Student: How does a nanobody grip a site where exposed hydrophobic side chains sit among charged groups and open loop backbone? The target is a peptidoglycan-binding protein from Actinomycetes.

Target sequence: MAATPAHAAYGPCNTTVHRTDGLAVDNYYVVPARTGNGLSCYMQYQTGSENAVEALQKAILRCYGETYAAQRIRDTGGADGSYGNGTVEAVRWLQANRLGVSADGVYGPATRQAMRWPDYWRDPRNGDIEFISCYNPPF

Starting nanobody: QVQLQESGGGLVQAGGSLRLSCAASGSVSNIVQMGWYRQAPGKQRELVAVISYASTKYADSVKGRFTISRDNAKNTVYLQMDSLRPEDTAVYYCNAFVKDSGFRYYWGQGTQVTVSS

Structure prediction before any mutation:
């Protein structure tokens, strides 16, 4: 019997979007998304666009950098935009040990909502991008 | 180090107006945003209005009634609150978002606004 995708009700993440939590005028988060379907999308082994997977990997490296999850990503090529075994292991570990959601190694809305994400500031004077901190935004 | 001093709170009848002021002192050249948040009893603190250089953002519940402005020469931010409603009753907090070698938020002690029906 062939396994079915864990989140067949919504498609794979194929892009990223900027979202704000309303705290500052010029801040934003970079979040995996699906064109025409907002933030309801999934990523799993060999699934997800390069930029969507990279956004997840960067969030894990920046906001969970001291954990086994971040080390698995570093050991398997860093934020390379590929949802390989290192990323599967990292997501599964976070789900079990930090997020309190099903530990299936598959990124979806439950994992997104439980995660902390890097908040960035774009300087309106010169366009420079700077990291502020990690938060769990309400989206 | 930034210090914030709020003023202008008080008791006002519904439909009335108040103007809050917040003066910043200390390392003020690194302030990149100032604004106002409020907290009503039993509720979480929420954004009211923020101003960054020439850009502004307002909570939906206050758009068209409240106006934020900044006097850069005095390092002071103002909140003009018109058409006040009882649900605007809260402690209003001034906030400064500061970029130095890192990012930091500074908060005032709060000023009470009470709108009677």
């Amino acid at each position: 019997m062939a396994a079915t995708p864990a989140h067949a009700a919504y498609g794979p993440c194929n892009t990223t979007v900027h979202r704000t939590d309303g705290l500052a005028v010029d801040n934003y988060y970079v979040v995996p998304a699906r064109t025409g379907n907002g933030l309801s999308c999934y990523m799993q082994y060999q699934t997800g666009s390069e930029n969507a997977v990279e956004a997840l990997q960067k969030a894990i490296l920046r906001c969970y950098g001291e954990t086994y999850a971040a080390q698995r990503i570093r050991d398997t090529g860093g934020a390379d935009g590929s949802y390989g075994n290192g990323t599967v292991e990292a997501v599964r570990w976070l789900q079990a040990n930090r997020l309190g959601v099903s530990a299936d190694g598959v990124y979806g809305p439950a994992t997104r909502q439980a995660m902390r994400w890097p908040d960035y500031w774009r300087d309106p004077r010169n366009g420079d991008i700077e990291f502020i901190s990690c938060y769990n935004p309400p989206f | 180090q930034v210090q914030l001093q709020e003023s202008g709170g008080g008791l006002v009848q519904a439909g009335g107006s108040l103007r809050l002021s917040c003066a910043a002192s200390g390392s003020v050249s690194n302030i990149v945003q100032m604004g106002w948040y409020r907290q009503a009893p039993g509720k979480q603190r929420e954004l009211v209005a923020v101003i960054s250089y020439a850009s502004t953002k307002y909570a939906d519940s206050v758009k068209g009634r409240f106006t934020i402005s900044r006097d850069n020469a005095k390092n002071t931010v103002y909140l003009q609150m018109d058409s006040l409603r009882p649900e605007d009753t809260a402690v209003y907090y001034c906030n400064a978002f500061v970029k130095d070698s890192g990012f930091r938020y500074y908060w005032g002690q709060g000023t009470q606004v009470t709108v009677s029906s």

Tutor: It has to cover greasy surface while leaving polar groups satisfied. All structures and outcomes here are computed rather than measured, so real binding may differ. Numbering is sequential along each chain, not an antibody scheme, and substitutions are always in the binder.

Student: What does S55G+F97W do, in CDR2 and CDR3?

Tutor: The starting design has no reliable placement on the target, so its contacts are unknown. This variant underperforms it in silico and is also unplaced, leaving the start as the running best.

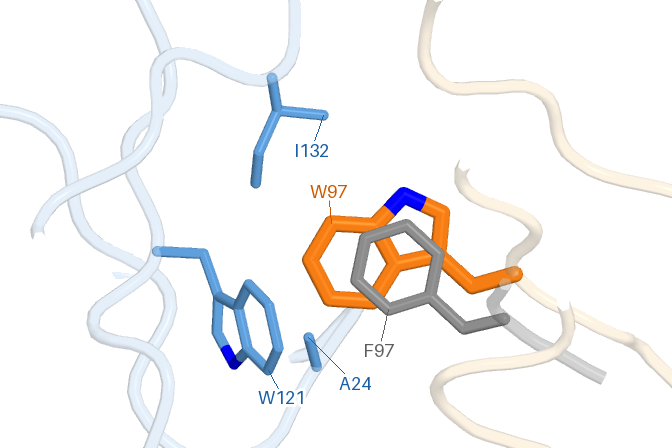
F97W near target A24, W121 and I132, with the old side chain gray, the new one orange and target residues blue. Dashes in these pictures mark polar contacts in a single prediction; the text follows the consensus of the predictions, so the two can differ.

Student: And K99W, trading a CDR3 charge for a large ring?

Tutor: Computed binding goes down. No dependable pose emerges to explain why.

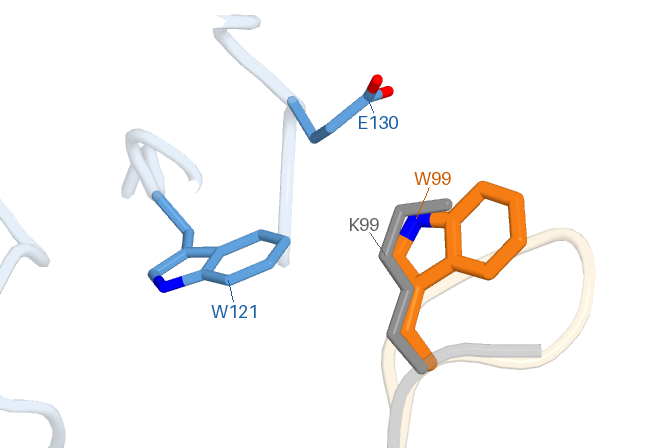
K99W with target W121 and E130.

Student: What about Q33K, adding a positive charge to CDR1?

Tutor: It is predicted to weaken binding, and the placement stays uncertain.

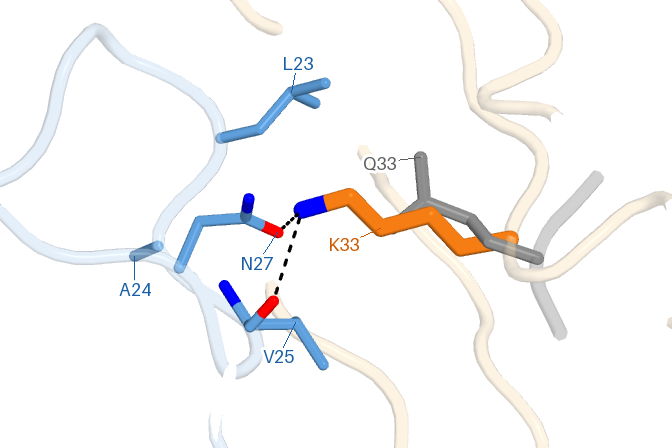
Q33K with target L23, A24, V25 and N27.

Student: Q33W puts a bulky aromatic there instead. What happens?

Tutor: It underperforms the start in silico, with no trustworthy contacts to interpret.

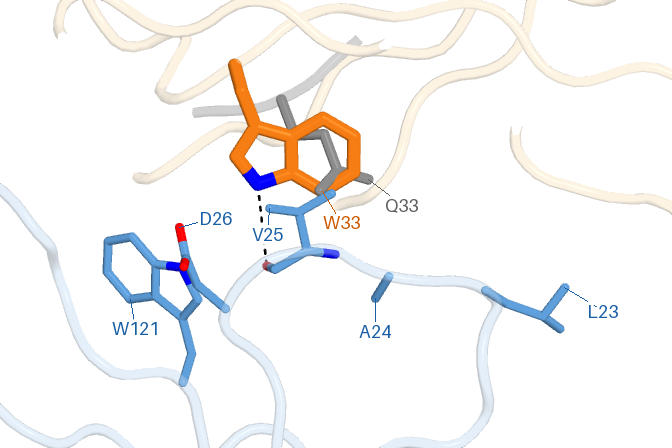
Q33W with target L23 through D26 and W121.

Student: How does Y53R, from ring to cation in CDR2, fare?

Tutor: Computed binding falls, and the binder remains unplaced.

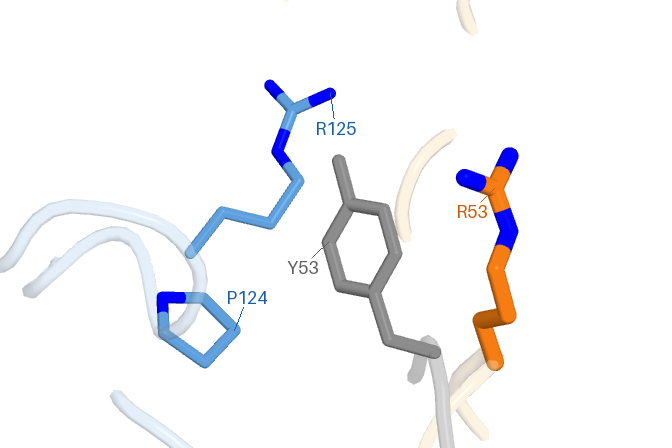
Y53R with target P124 and R125.

Student: And Q33F, with its purely nonpolar ring?

Tutor: Weaker binding is predicted, without a settled pose. Lysine, tryptophan and phenylalanine all trail glutamine, which suggests that its neutral amide is useful.

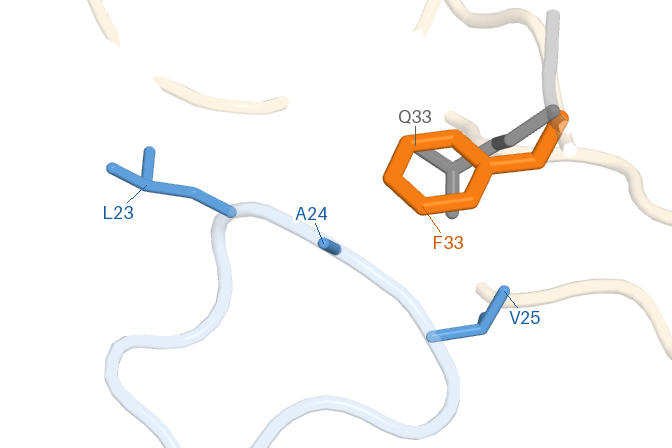
Q33F with target L23, A24 and V25.

Student: What does V50D do in CDR2?

Tutor: It underperforms in silico, so the start remains the running best. An acid may be costly in place of a hydrophobic residue, but there is no reliable pose to check.

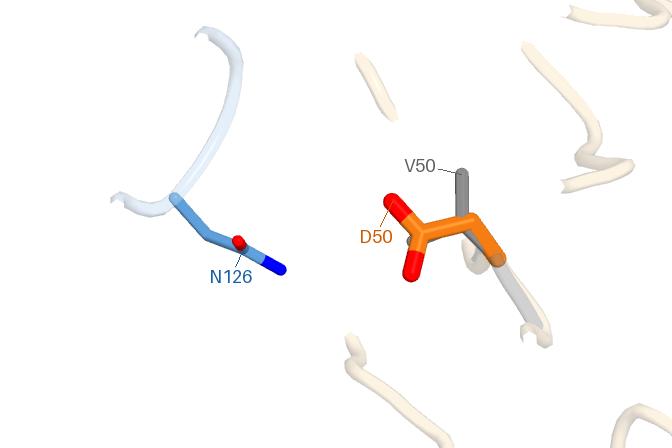
V50D with target N126.

Student: What about Y53F+F97W, changing rings in CDR2 and CDR3?

Tutor: Computed binding goes up, and this becomes the running best. A definite pose appears: binder F53 rests against target P124 and R125, and binder W97 against target A24, W121 and I132. Both rings plausibly cover nonpolar surface.

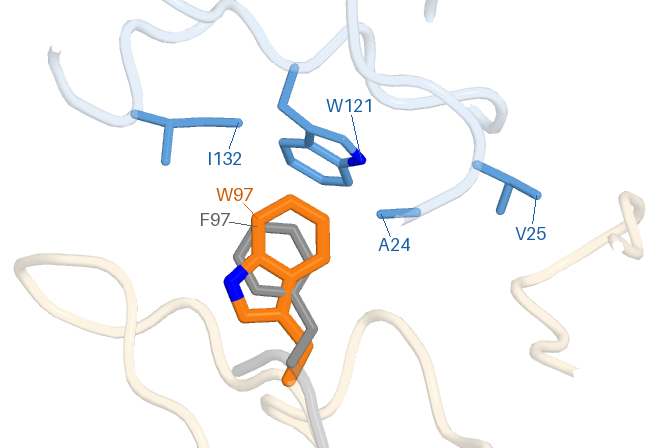
F97W with target A24, V25, W121 and I132.

Student: F53Y restores the hydroxyl on the ring beside target P124 and R125. Does that matter?

Tutor: It is predicted to weaken binding, and the pose becomes uncertain. Binder W97 is therefore not enough alone, and F53 stays. Perhaps the hydroxyl lacks room or a partner there.

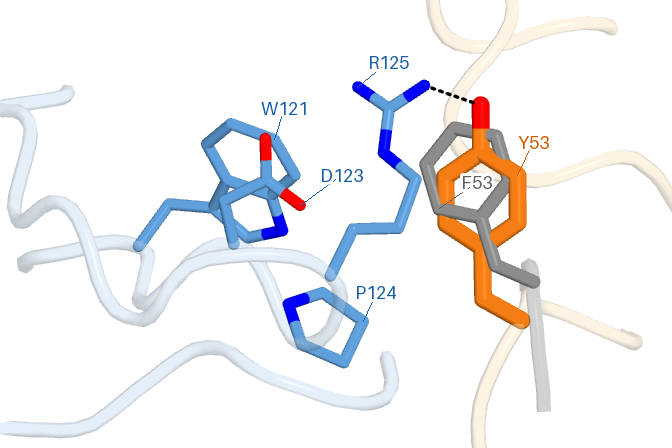
F53Y with target W121, D123, P124 and R125.

Student: K57L replaces a CDR2 lysine lying against target G22 and V25. What follows?

Tutor: The variant outperforms the running best in silico and replaces it. Leucine contacts target G22 and A24, while binder S55 loses its packing on target V25. An uncharged side chain probably suits this greasy loop better.

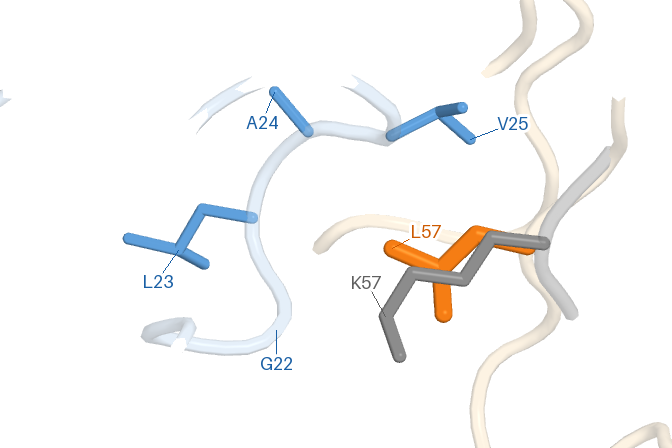
K57L with target G22, L23, A24 and V25.

Student: And W97K, replacing the ring on target A24, W121 and I132?

Tutor: Computed binding rises, so lysine is carried forward. It hydrogen-bonds to target N27. Binder N30 gains a hydrogen bond to target R125, and binder V32 meets target P124 and R125. Meanwhile binder Q33, Y37 and K99 lose contacts with target A24, L23 and E130, respectively. The gain may reflect this wider rearrangement.

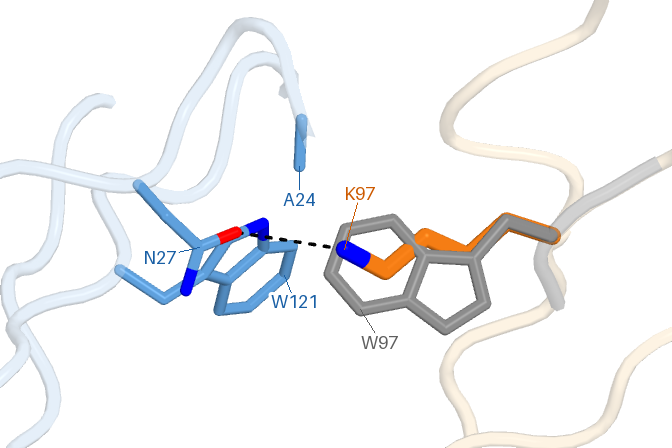
W97K with target A24, N27 and W121.

Student: Binder S52, in CDR2, touches target V25 and P124 and hydrogen-bonds to target D26, while binder K97 bonds to target N27. What does S52L+K97R do?

Tutor: It is predicted to weaken binding greatly and is dropped. No reliable pose remains. Losing the serine hydroxyl could be responsible, but this pair cannot separate the two effects.

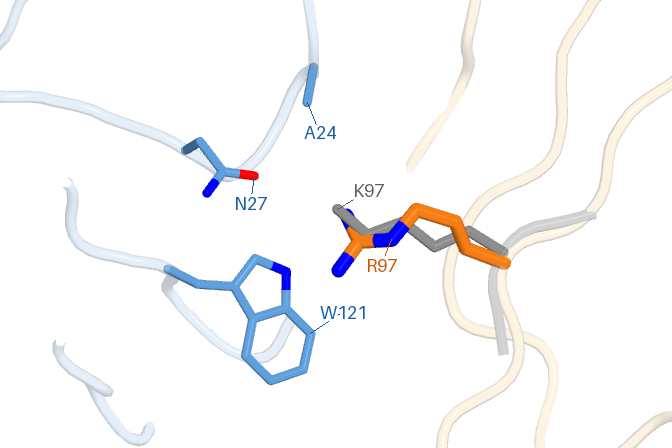
K97R with target A24, N27 and W121.

Student: What about A54G+S55G in CDR2? The alanine has no steady contact, and the serine only grazes target V25.

Tutor: The pair outperforms in silico and joins the running best. Binder G54 brushes target V25, D26 and P124, binder G55 brushes target V25, and binder F53 leaves target R125. Such light contacts explain little; glycines may let the loop bend more comfortably.

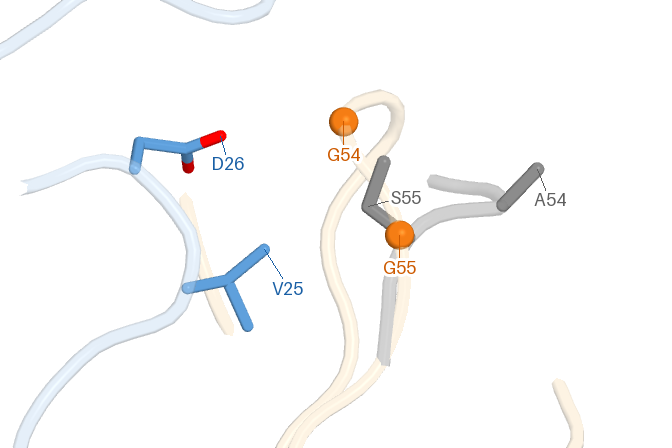
A54G+S55G with target V25 and D26.

Student: Binder K97 now only skims target A24, N27 and W121. What happens with K97W?

Tutor: Computed binding goes up, and tryptophan is kept. It again covers target A24, W121 and I132. Binder Q33, F53 and K99 regain target A24, R125 and E130, respectively, while binder N30 and V32 lose their hold around target R125. The preference at this position has reversed with the glycines present, possibly because they alter how the binder sits.

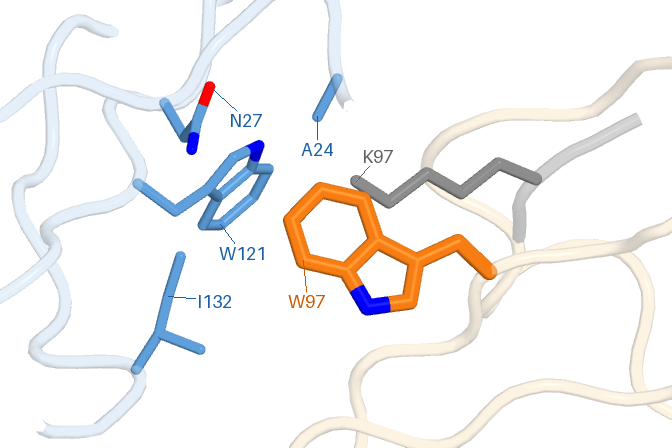
K97W with target A24, N27, W121 and I132.

Student: And S52L alone? The serine lies against target V25 and hydrogen-bonds to target D26.

Tutor: Computed binding drops sharply, and the placement becomes unreliable. Leucine cannot make that hydrogen bond and probably crowds the loop, so serine stays.

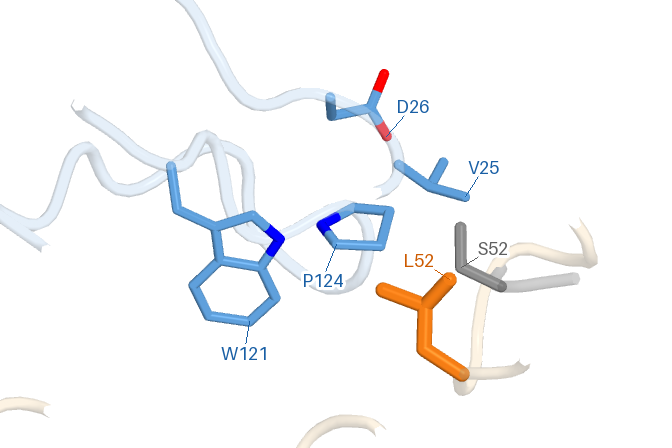
S52L with target V25, D26, W121 and P124.

Student: In CDR3, binder K99 touches target W121 and forms a salt bridge with target E130, while binder F103 covers both and target I132. How does K99Y+F103M fare?

Tutor: It underperforms by a wide margin in silico. Tyrosine keeps the packing but offers target E130 a hydrogen bond in place of the salt bridge, and methionine touches only target W121 and I132. Binder W97 loses those two, although binder N30, V32 and F53 gain contacts around target P124 and R125. Lost charge pairing and disturbed ring packing may both contribute.

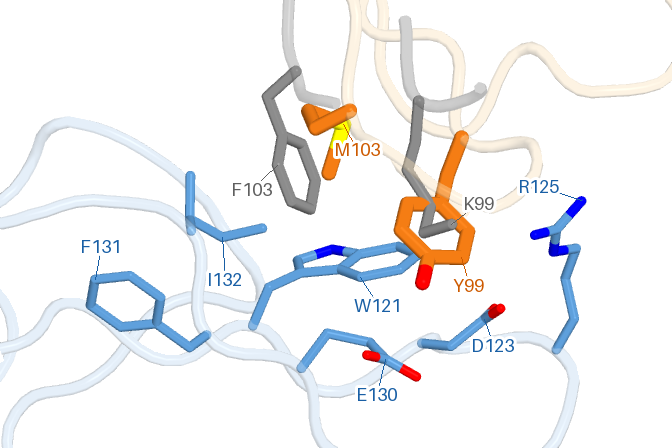
K99Y+F103M with target W121, R125, E130 and I132.

Student: What about Q33I+L57T? The glutamine touches target A24 and hydrogen-bonds to the backbone of target V25; the leucine lies along target G22, L23 and A24.

Tutor: Much weaker binding is predicted, with no dependable pose. Isoleucine lacks the amide and threonine offers less nonpolar surface, so either could loosen the hold on this loop.

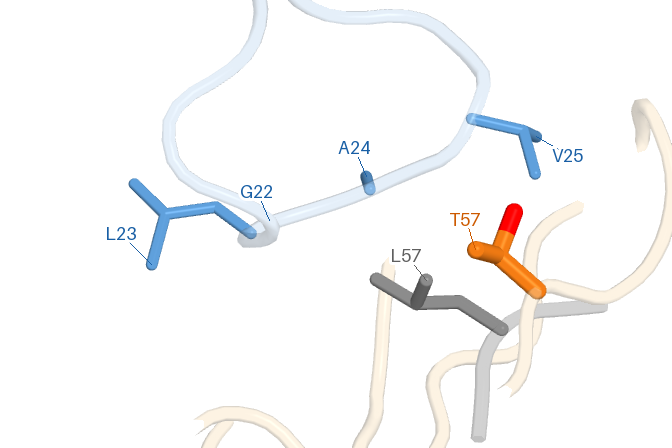
L57T with target G22, L23, A24 and V25.

Student: And S52Q+F53W, where serine meets target V25 and D26 and phenylalanine leans on target R125?

Tutor: Computed binding goes down steeply. Glutamine hydrogen-bonds to target W121 and the backbone of target V25, and tryptophan spreads over target W121, P124 and R125. However, the bond to target D26 disappears, binder L57 loses target L23, and binder K99 loses target W121. The added bulk may displace more useful contacts, though neither substitution is isolated.

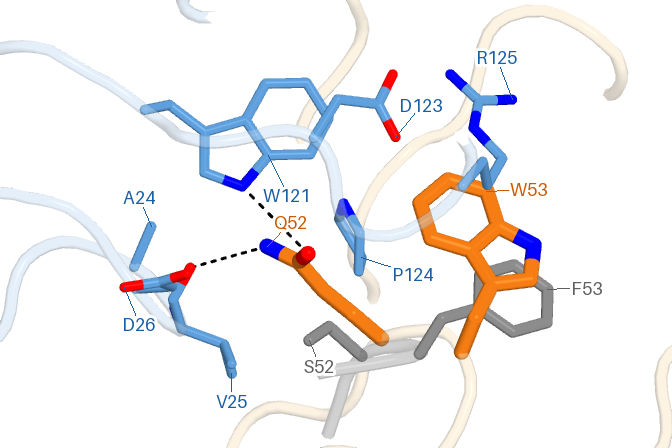
S52Q+F53W with target V25, D26, W121, P124 and R125.

Student: Which design comes out best overall?

Tutor: The one carrying Y53F+A54G+S55G+K57L+F97W, which far outperforms the start in silico and has a confidently predicted interface.

Its sequence: QVQLQESGGGLVQAGGSLRLSCAASGSVSNIVQMGWYRQAPGKQRELVAVISFGGTLYADSVKGRFTISRDNAKNTVYLQMDSLRPEDTAVYYCNAWVKDSGFRYYWGQGTQVTVSS

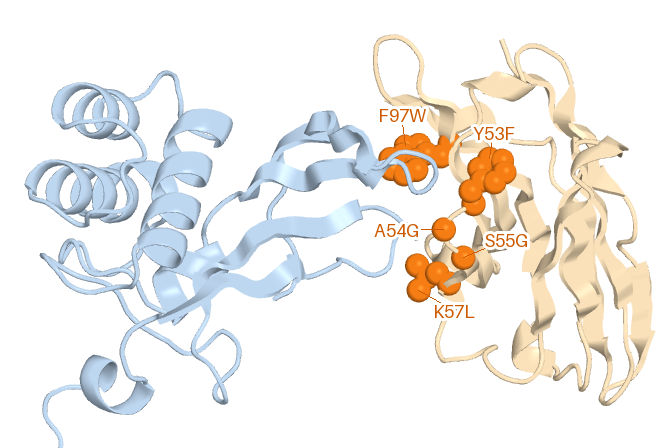
The final complex, with the target pale blue, the binder pale orange and side chains that differ from the start as orange spheres.

Student: So what does this target want from a binder?

Tutor: The predictions favor a grip on two surfaces. Along the target loop from G22 to D26, they favor nonpolar packing from binder L57 and framework L47, together with two polar anchors: the amide of binder Q33 on the backbone of target V25, and the small hydroxyl side chain of binder S52 on target D26.

On the target strands bearing W121, E130 and I132, they favor aromatic cover from binder W97 and F103, with binder V32 alongside and the positive charge of binder K99 facing the acid. Nearby, phenylalanine at binder position 53 suits target R125. Glycines at binder positions 54 and 55 are favored as a pair, and tryptophan beats lysine at 97 only with them present.

The predictions disfavor enlarging binder S52, putting tyrosine or arginine at 53, and replacing binder Q33 or K99. Added bulk appears to be a poor trade when it costs a well-placed hydrogen bond or salt bridge.